The binder, a three-helix miniprotein, covered a patch of loops on the hemolytic toxin Avt-1 from Testudines. This surface offered exposed aromatic and aliphatic side chains alongside several charged ones.

Target sequence: MAYVEKLVQETDAGRCVGIQIINNTRDMTLENPRTYCFSGSAMIDPVPQIPPGSSESFLFKKTSYTARGSVGVLSYESAAFTLAIMFSNPFDRFLYSIEFAIELFAGRTHFHNMERLYHYMYGHNPPYKCESFQKTMLTDDQDGQLEVTNQEIQVKATMSNKKKSIIKVQIEQGDRCPSDAAHSASLESTQN

Starting binder sequence: MTPEEYYDESQRLLEERAANAHDREKAKRLLAELDELQEEVHKVISPAEFQKFYRQRLEKSEQ

Here is the predicted structure of the unmutated complex.
Amino acid sequence: MAYVEKLVQETDAGRCVGIQIINNTRDMTLENPRTYCFSGSAMIDPVPQIPPGSSESFLFKKTSYTARGSVGVLSYESAAFTLAIMFSNPFDRFLYSIEFAIELFAGRTHFHNMERLYHYMYGHNPPYKCESFQKTMLTDDQDGQLEVTNQEIQVKATMSNKKKSIIKVQIEQGDRCPSDAAHSASLESTQN
Amino acid sequence: MTPEEYYDESQRLLEERAANAHDREKAKRLLAELDELQEEVHKVISPAEFQKFYRQRLEKSEQ
Repeated sequence: MAYVEKLVQETDAGRCVGIQIINNTRDMTLENPRTYCFSGSAMIDPVPQIPPGSSESFLFKKTSYTARGSVGVLSYESAAFTLAIMFSNPFDRFLYSIEFAIELFAGRTHFHNMERLYHYMYGHNPPYKCESFQKTMLTDDQDGQLEVTNQEIQVKATMSNKKKSIIKVQIEQGDRCPSDAAHSASLESTQN
Repeated sequence: MTPEEYYDESQRLLEERAANAHDREKAKRLLAELDELQEEVHKVISPAEFQKFYRQRLEKSEQ
């Protein structure tokens, strides 16, 4: 049983979102986590850094004594990209479906206002799919699945369609830039 | 249980919770009752079926 699944099982909150981020990059540290909760709060805060080749887990939960779910946004920065994850696990799953979104920004993107980031991401009509930003609504008791990419990074994310929900995020790094191969070939051709 | 029966009972529980917001133990119990109601209803209707009923109900109330 993965650690994030244990975290979610052990909470007594009626609605929660556990998040596991698996950093499968060779040299990119995720750092400077920022959050905004439209409803609920972090129970286990995002860790300050997720080094290359490591995995970290954390947990958001609904506010006790309210009929509101666990809803918000999280971002992590690296030297090459910034990743944002929007999640919405509502209390009334009959009135509202679970939704989530991921977006991949170039470089270290510093958001002026995380609440505005949340509303920007939430405001897209699901399903919404472009290369760097995807959002889906979980229907028919099925889990959700998203994938965003840029030149170097591919991010795959799943979200379980449950009251105690888990988002698993896998960050992969692709092949080296073609300019590395062109650079090597250029050096050969300048040899006489 | 029908979509209308779920809606009516869920609204009753939410109204009772709101009327008792000062009493944390009662609010907790009422939310647990609502959570259990949702589990039981899910055995017989889907969220999609309920959402269809709900949209139709809203249209009738706007007339």

The binder's second helix ran past target Tyr65 and Phe91 to the basic pair Arg15 and Lys163, while all three helices met target Phe94. Every structure and outcome described here was computed, not measured. Each step was compared with the working design, the best found up to that point.

## Step 1: R24A + Q51Y

When introduced into the binder, R24A + Q51Y severely impaired predicted binding. Binder Arg24 had rested against target Tyr65, and binder Gln51 had hydrogen-bonded to the backbone of target Phe94. Alanine has little reach and tyrosine adds bulk, but no reliable complex emerged to show which mattered.

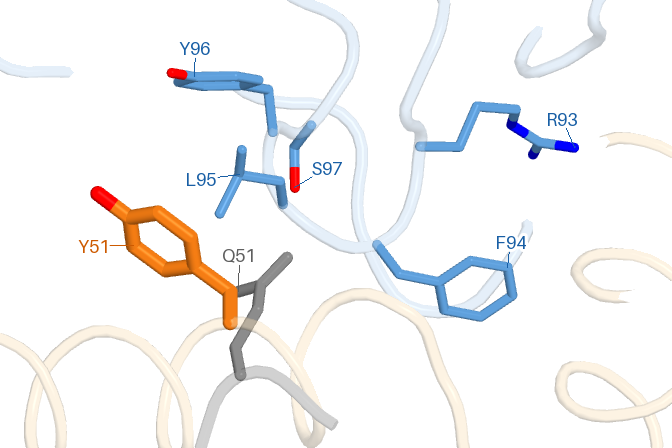
Q51Y near target Phe94 and Leu95, with the old side chain gray, the new one orange and target residues blue. These views use one predicted model apiece and draw its polar contacts as dashes; the text follows the consensus of the predictions, so the two can differ.

## Step 2: D35E + Q51M

The predicted affinity of the D35E + Q51M variant came out far behind, and its placement was uncertain. Glutamate lengthened the acid that had bridged target Arg15 and Lys163, while methionine removed the amide of binder Gln51. Either could have upset the polar contacts.

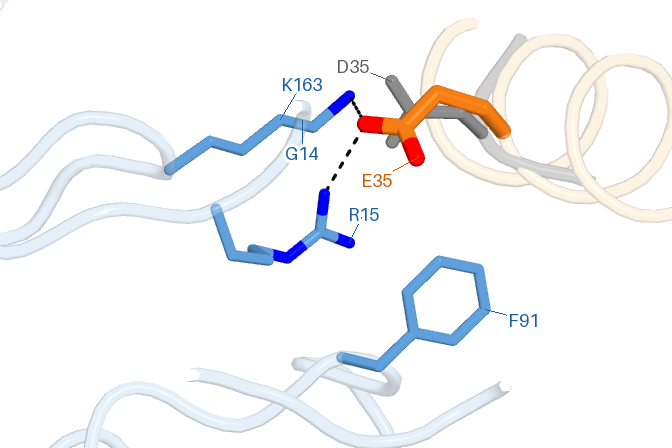
D35E beside target Arg15 and Lys163.

## Step 3: L31T + H42R

In the model, L31T + H42R left the binder much worse at binding, with no dependable arrangement. Binder Leu31 had nestled among target Tyr65, Thr66, Ala67 and Phe91, a setting that may disfavor polar threonine. Arginine also replaced a histidine ring that had touched target Phe94 and hydrogen-bonded to Asp141.

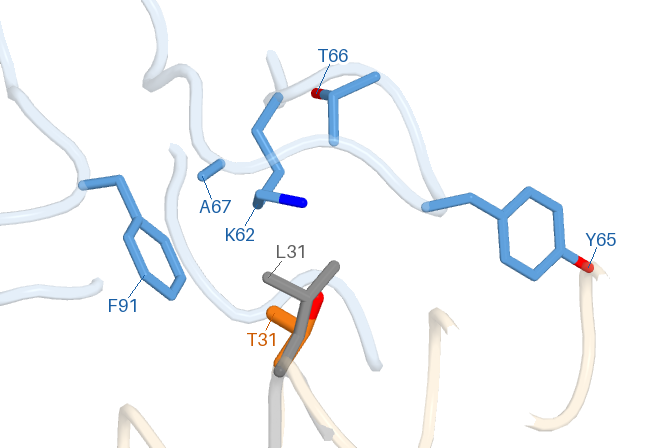
L31T, overlaid on the earlier design's pose, near target Tyr65 and Phe91.

## Step 4: R24H + L34Y

R24H + L34Y was expected to strengthen the complex, and the variant became the working design. Binder His24 kept the contact with target Tyr65. Binder Tyr34 lay against target Phe91, as leucine had, but also hydrogen-bonded to Asp92, and binder Gln38 gained a bond to the target's Arg93 backbone. These additions offered a plausible explanation, although neither mutation was tested alone.

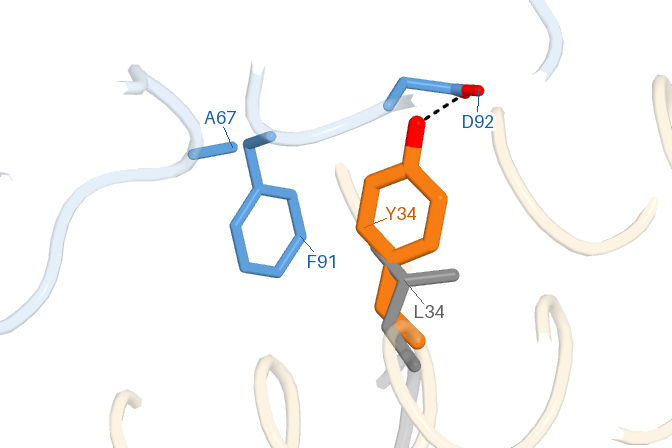
L34Y beside target Phe91 and Asp92.

## Step 5: L31V + F50Y

Introducing L31V + F50Y greatly reduced predicted binding, and the binder could not be placed reliably. Valine shortened binder residue 31, while tyrosine added a hydroxyl to a ring that had lain against target Phe94 and Leu95. Burying an unpaired hydroxyl can be costly, but this step could not separate the two changes.

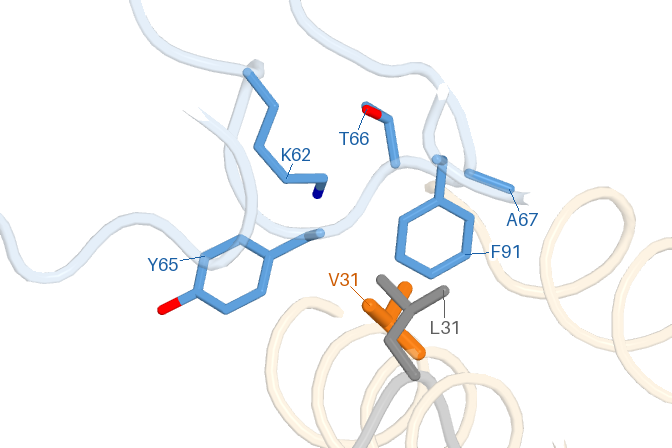
L31V near target Tyr65, Thr66, Ala67 and Phe91.

## Step 6: E39D + E49D

The E39D + E49D variant came out ahead in computed affinity, and both mutations were carried forward. Binder Asp39 preserved the salt bridge to target Lys163 with a shorter side chain, and binder residue 49 made no lasting contact before or after. The contacts did not explain the gain.

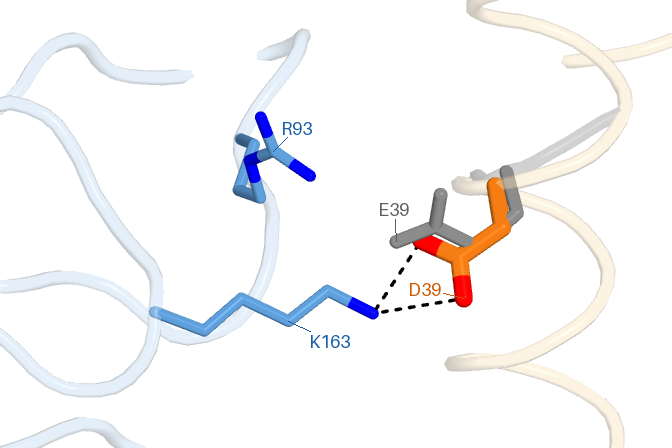
E39D near target Arg93 and Lys163.

## Step 7: Y34Q + F50I

Y34Q + F50I appeared in the model to make a far poorer binder, whose position was unresolved. The pair removed two binder rings, one from target Phe91 and Asp92, the other from target Phe94 and Leu95. Glutamine and isoleucine may have lacked the broad faces these sites needed.

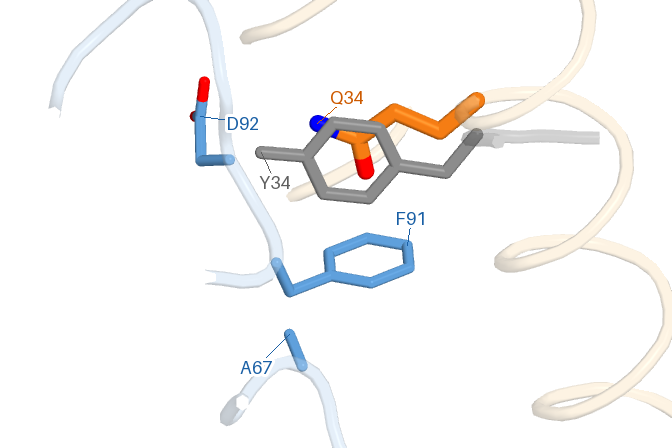
Y34Q near target Phe91 and Asp92.

## Step 8: L31I + S46W

L31I + S46W was expected to leave the complex about as stable, and was not retained. Binder Ile31 lost target Tyr65 but kept Thr66, Ala67 and Phe91. Binder Trp46, like the loop serine it replaced, only grazed the target. Binder His42 lost its hydrogen bond to target Asp141, suggesting that this bond was dispensable.

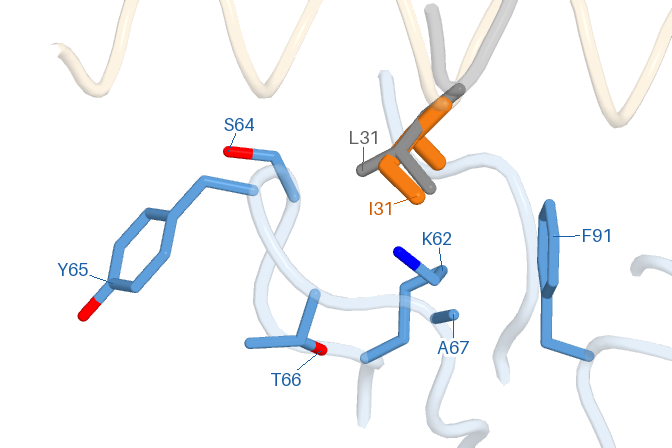
L31I among target Tyr65, Thr66, Ala67 and Phe91.

## Step 9: Y6H + Q38V

When introduced, Y6H + Q38V sharply impaired predicted binding. Binder His6 lost tyrosine's hydrogen bond to target Asp92 and scarcely reached Phe94. Binder Val38 still touched target Phe94 but could not reproduce glutamine's bonds to Arg15 and the backbone of Phe91 and Arg93. Binder Ser10 and Tyr34 met target Phe94 as binder His42 and Pro47 left it, apparently a poor exchange for the polar network.

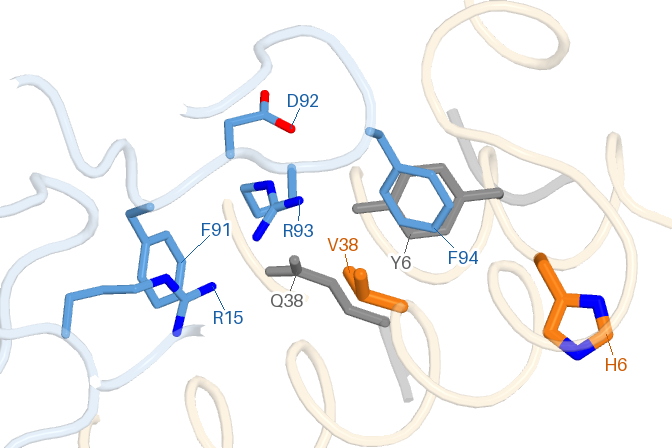
Q38V and Y6H near target Arg15, Asp92 and Phe94.

## Step 10: R17E + F50P

The predicted affinity of R17E + F50P fell far behind that of the working design. Binder Glu17, unable to donate arginine's hydrogen bond to the target's Tyr65 backbone, only brushed that loop. Binder Pro50 lost contact with target Phe94 and Leu95, and may also have distorted the third helix.

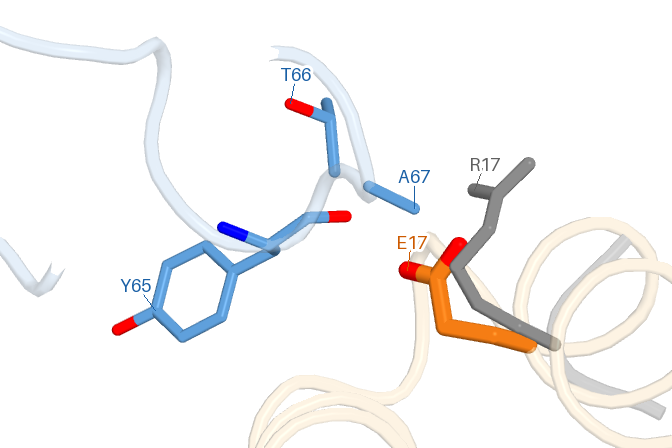
R17E near target Tyr65, Thr66 and Ala67.

## Step 11: L14M + L31V

In the model, L14M + L31V left binding about the same, so the working design stood. Binder Met14 settled against target Ala67, which leucine had only skimmed, while binder Val31 kept target Thr66 and Phe91 but lost Tyr65 and Ala67. This tolerance of valine pointed to F50Y as the likelier problem in step 5, although the backgrounds differed.

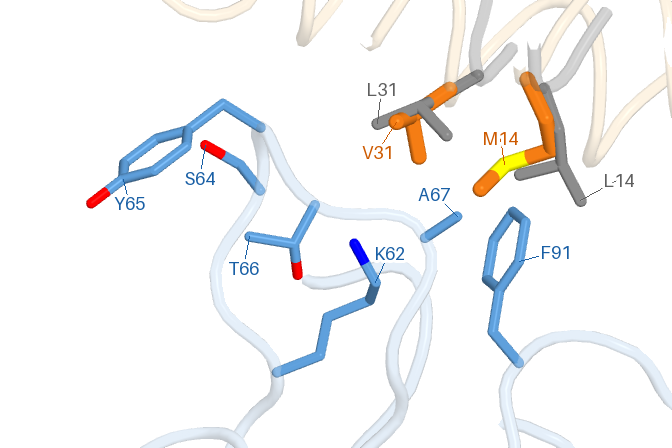
L31V and L14M near target Thr66, Ala67 and Phe91.

## Step 12: L14V + H42N

L14V + H42N was expected to weaken the complex considerably. Binder Val14 fell out of reach of the target, and binder Asn42 kept target Phe94 but not the bond to Asp141. Since that bond had seemed dispensable, the cause may have been the lost ring or the poor fit of branched valine in a helix.

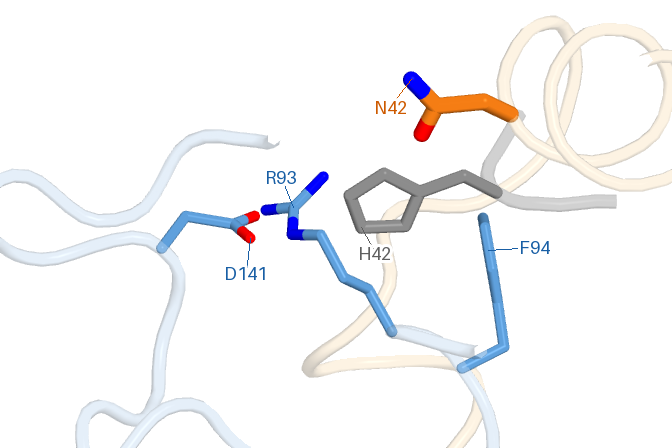
H42N near target Phe94 and Asp141.

## Step 13: L14G + S46P

Introducing L14G + S46P severely impaired predicted binding and left no trustworthy complex. Binder Leu14 and Ser46 had made only glancing contact with target Ala67 and Phe94, respectively. Glycine loosens helices and proline constrains loops, so the binder's own fold may have suffered.

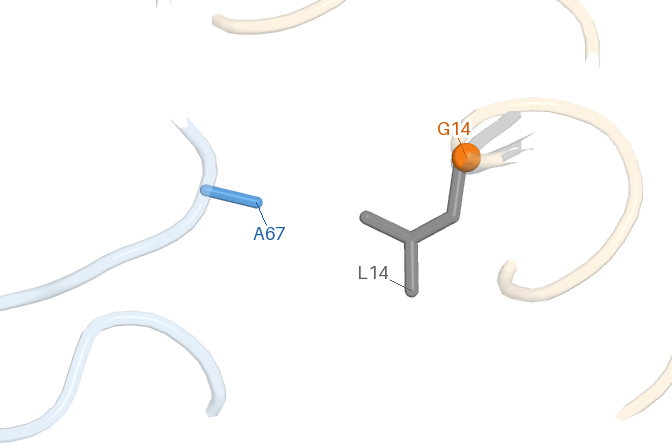
L14G, overlaid on the earlier design's pose, near target Ala67.

## Step 14: K28E + L31V

The K28E + L31V variant came out ahead in predicted affinity and became the working design. Binder Glu28 leaned on target Tyr65, as lysine had, and added a hydrogen bond to its backbone. Binder Val31 touched target Tyr65, Thr66 and Phe91, while binder Tyr34 took over Ala67 and binder Arg17 reached Thr66. Valine had accompanied no gain earlier, making glutamate the likelier contributor, though it was not isolated.

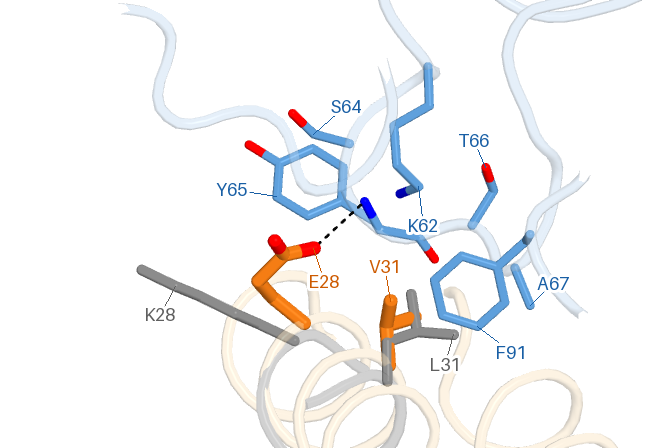
L31V and K28E near target Tyr65, Thr66 and Phe91.

## Step 15: R17Y + H42L

In the model, R17Y + H42L left the binder worse at binding, and the pair was set aside. Binder Tyr17 kept the hydrogen bond to the target's Tyr65 backbone, and binder Leu42 still met target Phe94. However, binder Val31 lost target Tyr65 and binder Gln38 lost its bond to target Arg15, so the cost may have been indirect.

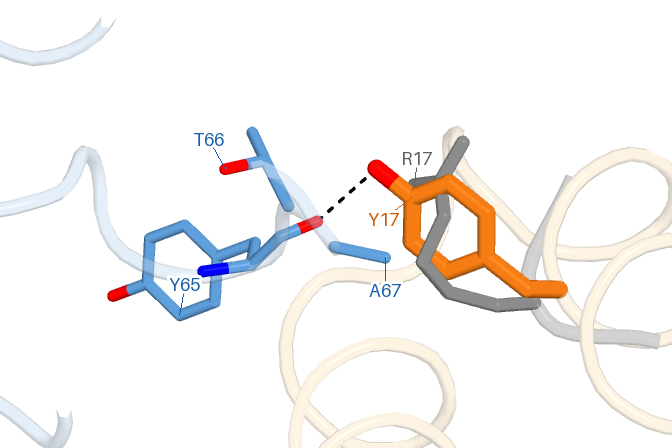
R17Y beside target Tyr65, Thr66 and Ala67.

## The resulting design

The best design carried R24H + K28E + L31V + L34Y + E39D + E49D. It was predicted to bind far better than the starting binder, through a confidently modelled interface.

Final binder sequence: MTPEEYYDESQRLLEERAANAHDHEKAERLVAEYDELQDEVHKVISPADFQKFYRQRLEKSEQ

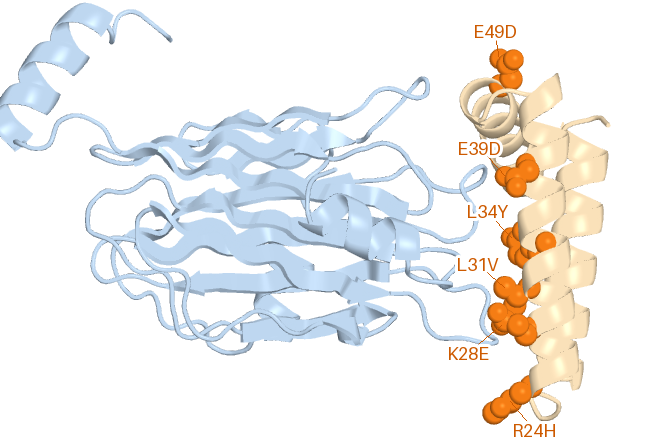
The final complex, with the target pale blue, the binder pale orange and side chains that differ from the start as orange spheres.

The predictions favored enclosing target Phe94 and Leu95 with rings and nonpolar side chains, here binder Tyr6, Val41, His42, Pro47, Phe50 and Tyr54. Target Phe91 and Asp92 suited a hydroxyl-bearing ring at binder position 34, next to an aliphatic residue at 31. Around target Tyr65, the preferred binder combination was Arg17, His24 and Glu28, supplying both packing and backbone hydrogen bonds. Short acids at binder positions 35 and 39 matched the target's Arg15 and Lys163 patch, while glutamines at 38 and 51 anchored the target backbone.

The predictions argued against replacing binder Phe50, His42, Gln38 or Gln51, shortening Leu14, or introducing glycine or proline at the sites tried. Because mutations always came in pairs, these cautions remained inferences about the individual positions.